# A nanobody against a MoaD/ThiS family protein

The target was a MoaD/ThiS family protein from Chloroflexota.

Target sequence: MRPKVKFILAGLLSKYAQGRREVEIEGGLTVERALEVLGIPSPMVGIVLVNGVQVTKDYFLQGDEVVKLVPLIGGG

Starting nanobody, numbered sequentially along the chain: QVQLQESGGGLVQPGGSLRLSCAASGSISSKNTMGWYRQTPGNQRELVATIYSDGGTYYADSLKGRFTISRENAENTVYLQMNSLKPEDTAIYYCKYSEIDSSGTLSPYWGQGTQVTVSS

This is the structural model for those sequences.
Amino acid sequence: MRPKVKFILAGLLSKYAQGRREVEIEGGLTVERALEVLGIPSPMVGIVLVNGVQVTKDYFLQGDEVVKLVPLIGGG
Amino acid sequence: QVQLQESGGGLVQPGGSLRLSCAASGSISSKNTMGWYRQTPGNQRELVATIYSDGGTYYADSLKGRFTISRENAENTVYLQMNSLKPEDTAIYYCKYSEIDSSGTLSPYWGQGTQVTVSS
Repeated sequence: MRPKVKFILAGLLSKYAQGRREVEIEGGLTVERALEVLGIPSPMVGIVLVNGVQVTKDYFLQGDEVVKLVPLIGGG
Repeated sequence: QVQLQESGGGLVQPGGSLRLSCAASGSISSKNTMGWYRQTPGNQRELVATIYSDGGTYYADSLKGRFTISRENAENTVYLQMNSLKPEDTAIYYCKYSEIDSSGTLSPYWGQGTQVTVSS
């Protein structure tokens, strides 16, 4: 079993995770694949912060990271 | 443990319609998320539609207006009504089920897939 990744869901993104602000999944996947696992539509996510550093959705999560997802608000 | 059974796929002419069904069985949470994804050879699986535990839905932008996701909560079944089908919709369609346990961990479950082929 791989270490888990903790996702912090800012703003409206919590609605995709049953209202939870934090959710964990098994590591060993890119951010983009993690969004699929979480059921969070990728276009709704504007900024991804891994351990406080902005990354692209191609970033590979090994496990034990803290990932903050910031919604794409206002159109762009 | 959750088990998913898709049905309703098949061969259809362009402009036609299909209704996919996915029944979830086993240890089903009262709060779960179900959805449909599709995959063509050589490409990554893509989201089609999701229905969340609060009844909200999300559709991929390119499919909006042609496909409708719905669910029958009493039977733990999700449906995908697919209208105005195009050859580009040809793919294996996968049902997805997910729930978040008491520790905050989300676990996804995937069906085996059902083939949809749109061809004259």

Every structure and binding outcome here came from computation, not measurement.

## The CDR loops

In round 1, under N32D and G104I, predicted affinity went down sharply. The binder's N32, in CDR1, had grazed target Q18, while G104, in CDR3, had shared a backbone hydrogen bond with target E24. The variant could not be placed reliably, so we could not tell which mutation did the damage. The starting design remained our template, the best design so far.

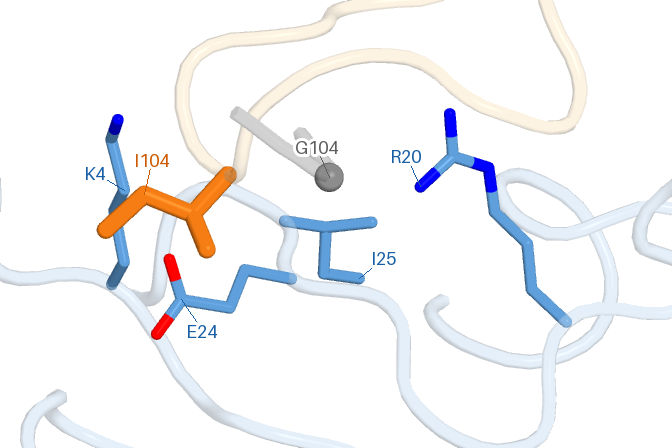
G104I laid onto the earlier pose, with the old residue gray, the new side chain orange, and target K4, R20, E24 and I25 blue. The close-ups each come from a single predicted structure, whose polar contacts are dashed; the text follows the consensus of the predictions, so the two can differ.

Round 2 brought I28V and T57R, which seemed to help modelled binding. Neither binder position, 28 in CDR1 or 57 in CDR2, held a steady contact with the target before or after, so the contacts offered no explanation. Both mutations entered the template.

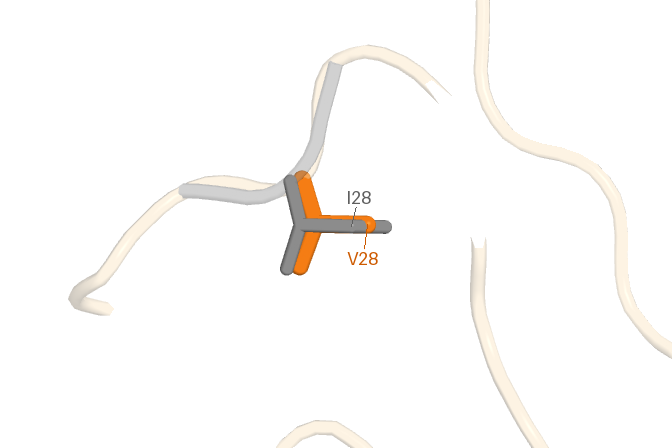
I28V, with no target residue near enough to draw.

The round 3 variant, Y58L with G104Q, was expected to bind far less tightly than the template. The binder's Y58, in CDR2, had rested against target P41 and M44, a nonpolar patch suited to an aromatic ring. Leucine removed that ring while glutamine added bulk at 104, but no dependable pose emerged to separate their effects. We kept neither.

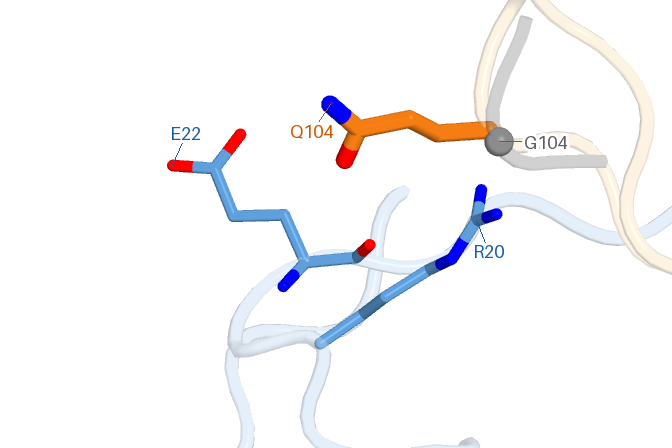
G104Q beside target R20 and E22.

## The CDR2 side

In round 4, the Y52F and Y58F variant was predicted to lose affinity. The binder's F58 still lay against target P41 and M44. Its F52 kept target Y16 and added K15, but lost the tyrosine's hydrogen bond to the backbone of target G39. That missing bond was a plausible cause, although both hydroxyls went at once. The tyrosines stayed.

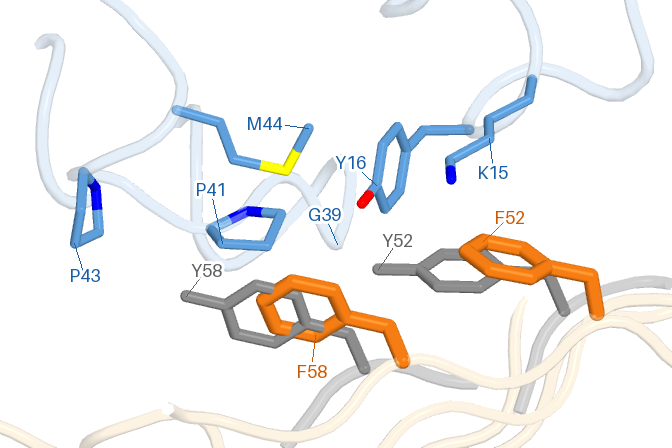
Y52F and Y58F among target K15, Y16, G39, P41, P43 and M44.

With S53A in place in round 5, computed binding stayed about level. The binder's serine had only brushed target Q18, whereas alanine packed against it. Elsewhere, binder R45 came close to target R33, positive charge against positive charge. The two effects may have cancelled, and the template kept serine.

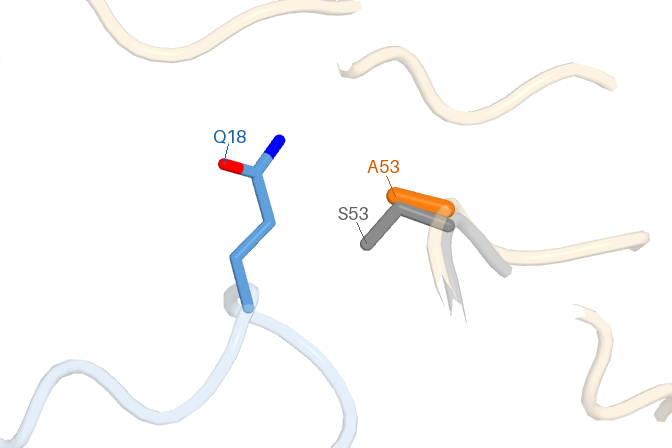
S53A next to target Q18.

Under S53Q, in round 6, predicted affinity went down. Glutamine also settled against target Q18, but binder Y58 lost its contact with target M44. Since alanine had been tolerated, the longer side chain may have nudged CDR2 out of position. Again we kept serine.

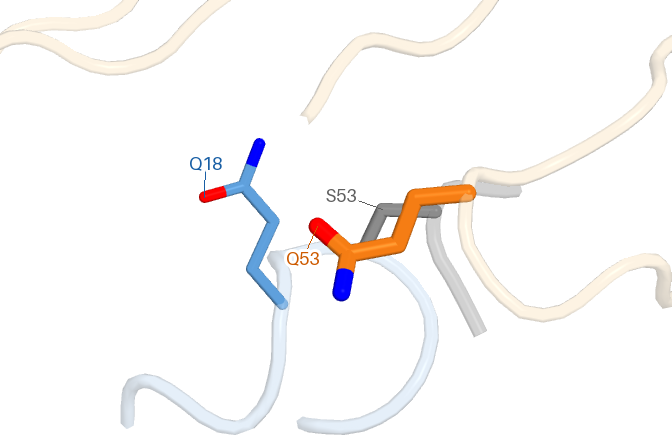
S53Q next to target Q18.

## Packing by CDR2 and CDR3

Round 7 paired Y58I with I100K, which seemed to hurt modelled binding badly. The binder's I100, in CDR3, had nestled among target A17, Q18, R20 and V23. Lysine there would bring a positive charge near that arginine, while Y58I took the ring away from target P41 and M44. Without a trustworthy pose, both explanations remained guesses, and the template stood.

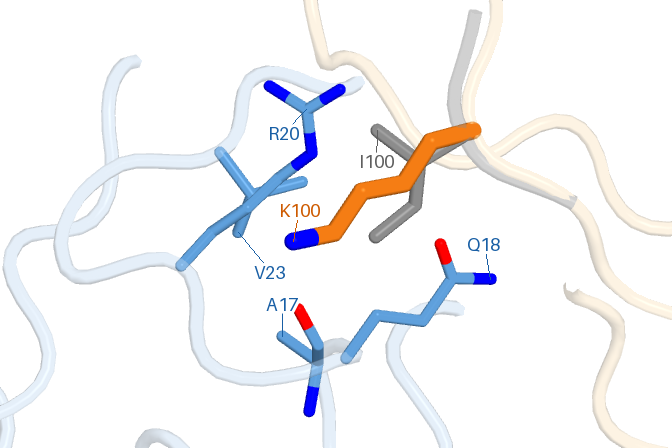
I100K laid onto the earlier pose, with target A17, Q18, R20 and V23.

The round 8 variant, Y52L with P108M, was expected to bind much more weakly than the template. The binder's Y52 had leaned on target Y16 and hydrogen-bonded to the target's G39 backbone, a bond that a leucine side chain cannot make. In CDR3, the compact P108 had sat against target V37, where methionine might need more room. The variant found no convincing placement, and we dropped it.

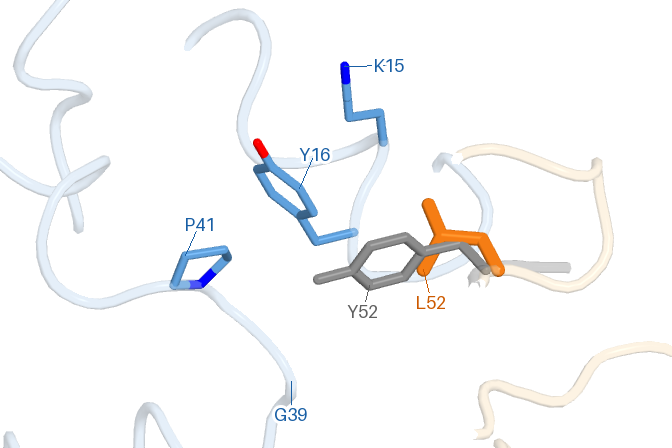
Y52L laid onto the earlier pose, with target K15, Y16, G39 and P41.

In round 9, the P108A variant was predicted to gain affinity. The binder's proline had packed against target V37, and alanine hardly reached it, so extra contact was not the explanation. Perhaps releasing proline's backbone constraint, while keeping a small side chain, let CDR3 settle more comfortably. A108 joined the template.

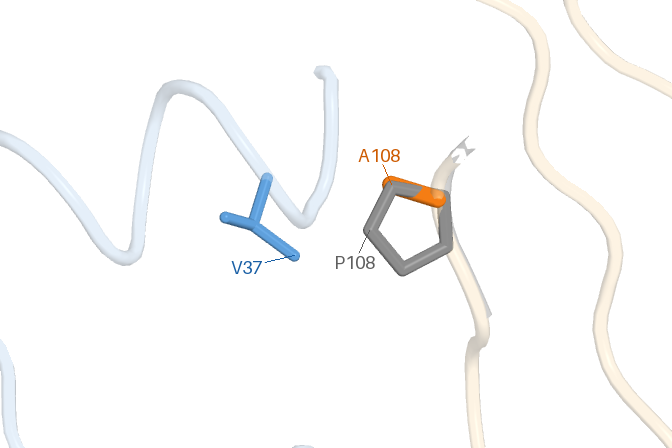
P108A beside target V37.

With Y58H and L106G in place in round 10, computed binding fell steeply. The binder's L106 had filled a hydrophobic patch formed by target V23, I25, V37 and L38. Glycine kept the backbone hydrogen bond with target E24 but gave up all that packing. Histidine at 58 left target P41 and M44 and only skimmed P43.

The binder also lost R45's salt bridge to target E36, and the hydrogen bonds from K31 to target Q18 and from Y52 to target G39. New packing, of binder K31 on Q18 and of binder T33 and Y52 on G39, evidently did not compensate. Either mutation could have been responsible, and neither was kept.

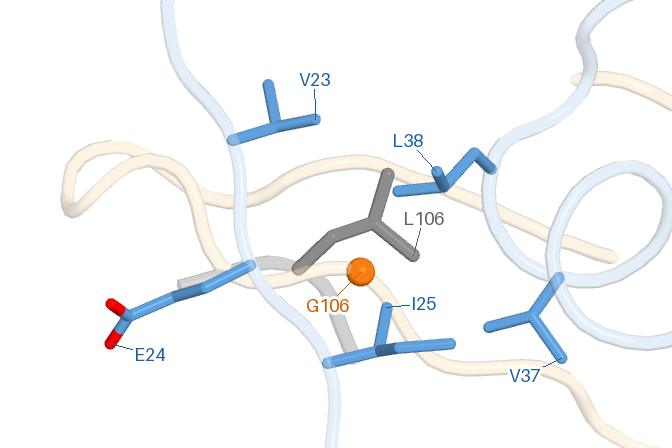
L106G facing target V23, E24, I25, V37 and L38.

## Across CDR1, CDR2 and CDR3

Under K31L and Y58I, in round 11, predicted affinity went down a long way. The binder's K31 had hydrogen-bonded to target Q18 through its backbone, whereas leucine made no lasting contact. Binder I58 lay against target K15 and Y16 instead of P41 and M44, suggesting a shifted pose. Although binder T33 gained a hydrogen bond to target Q18, Y52 lost its bond to target G39, and K96 and I100 lost their packing on target V37 and Q18, respectively. The template was unchanged.

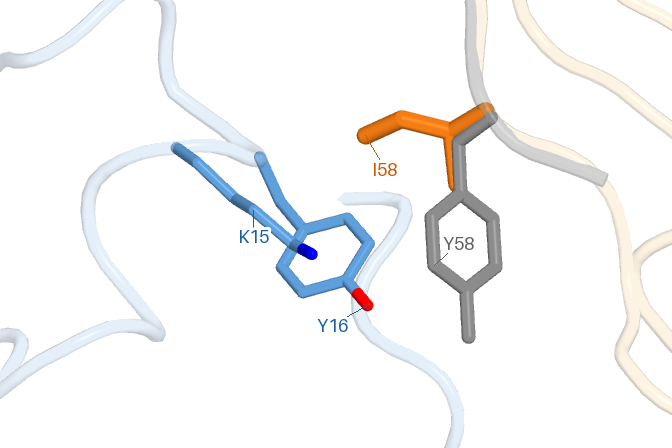
Y58I with target K15 and Y16, the old binder laid onto the new pose.

Round 12 combined G104N and T105I, which seemed to help modelled binding. The binder's N104 preserved the backbone pairing with target E24, and its side chain added a hydrogen bond to target R20 and packing against E22. Binder I105 gave up threonine's hydrogen bond to target K4 but still lay against that lysine, and binder I100 gained a backbone hydrogen bond to target R20.

A short amide plausibly suited this charged stretch of the target, though the credit belonged to the pair. We carried both forward.

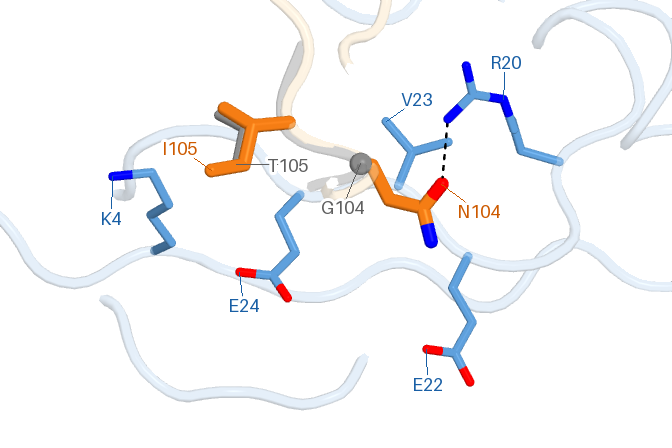
G104N and T105I alongside target K4, R20, E22, V23 and E24.

The round 13 variant, Y52L with I100V, was expected to bind far less tightly than the template. The binder's V100 kept isoleucine's partners and even added a backbone hydrogen bond to target Q18. Binder L52 touched target K15 and Y16 but, like phenylalanine earlier, lacked the bond to target G39. That pointed toward position 52 without isolating it. We kept neither mutation.

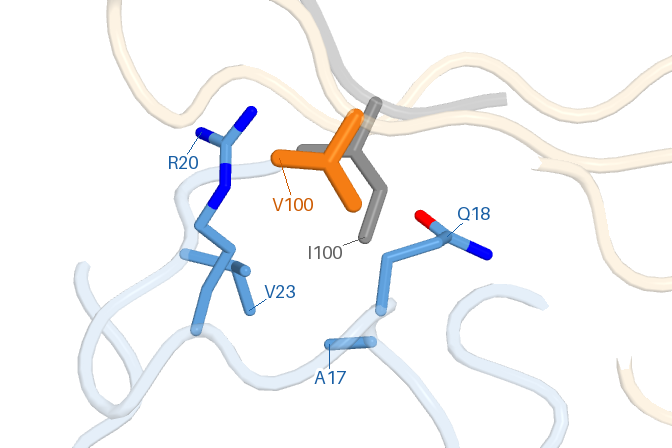
I100V among target A17, Q18, R20 and V23.

## Around target Q18, R20 and V37

In round 14, the S53N and A108G variant was predicted to lose a great deal of affinity. The binder's N53 merely brushed target Q18, as serine had, while G108 lost alanine's faint contact with target V37. Binder K31 also lost its backbone hydrogen bond to target Q18. Glycine may have loosened CDR3 too much, or asparagine may have crowded its neighbours. The template stood.

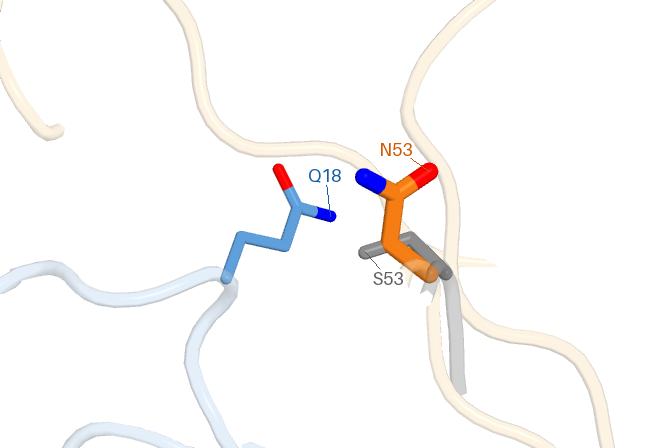
S53N next to target Q18.

With D101S in place in round 15, computed binding fell. The binder's backbone at 101 still hydrogen-bonded to target R20, and N104 gained a bond to the backbone of target E22, so the contacts did not explain the drop. Aspartate may have offered a favorable charge near the arginine or helped shape the loop. We retained it.

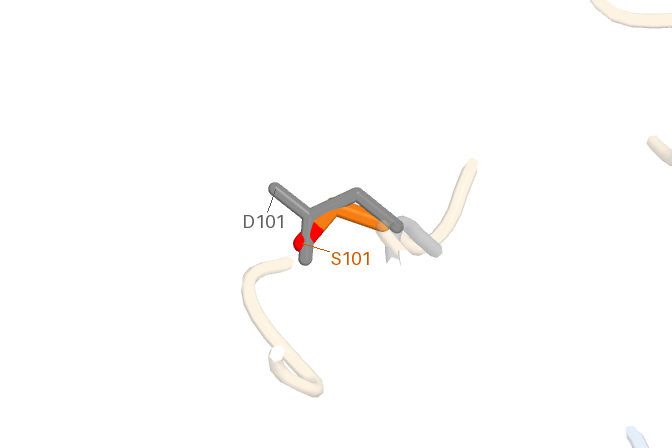
D101S, with no target residue near enough to draw.

Under N32T, in round 16, predicted affinity held roughly steady. Threonine, like asparagine, only grazed target Q18. Hydrogen bonds appeared from binder Y37 and N104 to the backbones of target E36 and E22, respectively, but brought no clear benefit. N32 stayed in the template.

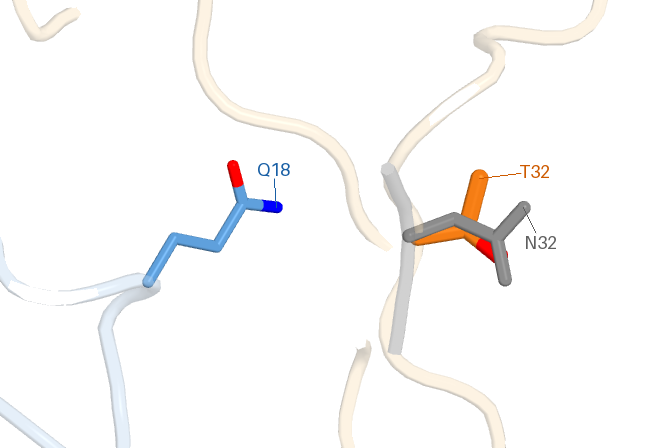
N32T next to target Q18.

Round 17 joined I100V to L106Y, which seemed to hurt modelled binding severely. Valine shortened the binder side chain lying among target A17, Q18, R20 and V23. Tyrosine put a larger, partly polar ring where leucine had fitted against target V23, I25, V37 and L38. Crowding there was a reasonable suspicion, but there was no reliable pose to check it against. Neither mutation was adopted.

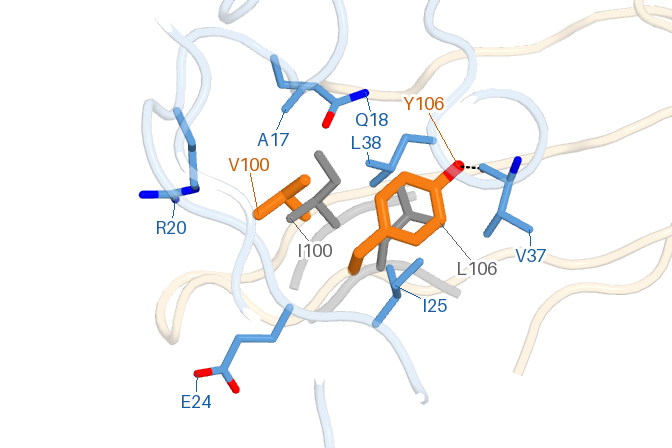
L106Y and I100V laid onto the earlier pose, with target A17, Q18, R20, E24, I25, V37 and L38.

## The whole interface

The best design was the template from round 12, carrying I28V, T57R, G104N, T105I and P108A. It was predicted to bind far better than the starting nanobody, and its interface was modelled with confidence.

Final sequence: QVQLQESGGGLVQPGGSLRLSCAASGSVSSKNTMGWYRQTPGNQRELVATIYSDGGRYYADSLKGRFTISRENAENTVYLQMNSLKPEDTAIYYCKYSEIDSSNILSAYWGQGTQVTVSS

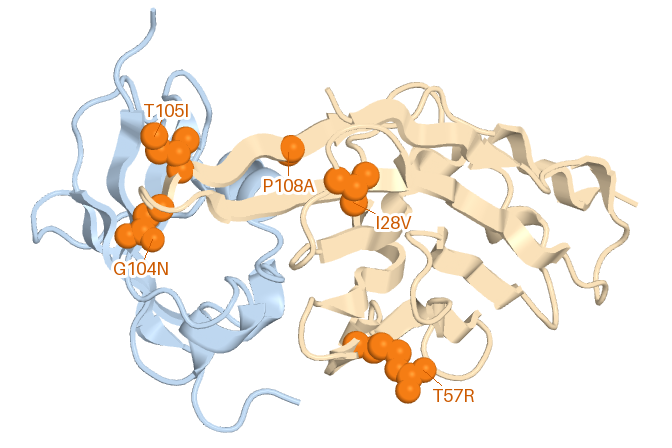
The final complex, with the target pale blue, the binder pale orange and the side chains that differ from the start as orange spheres.

So what did the predictions favor? In the binder's CDR3, they favored aliphatic side chains: L106 on target V23, I25, V37 and L38, and I100 among target A17, Q18, R20 and V23. The backbones of binder 104 and 106 paired with target E24. Around these, the models preferred aspartate at 101, polar N104 together with nonpolar I105, and alanine over proline at 108.

In CDR2, they favored tyrosines, Y52 for target Y16 and the G39 backbone and Y58 for target P41 and M44, with a small residue at 53. The binder's V28 and R57 helped as a pair, for no visible reason. The best design also kept binder K31's backbone bond to target Q18 and K96's bonds to the target's E36 and V37 backbones. From the framework, Y37, R45 and W110 met target E36, and L47 rested on target P41.

The predictions argued against glutamine at binder position 53 and serine at 101. Every variant that replaced Y52, Y58, I100 or L106 also fared worse, although each carried a second mutation, so the case for preserving those residues rested on the recurring pattern and on their modelled contacts.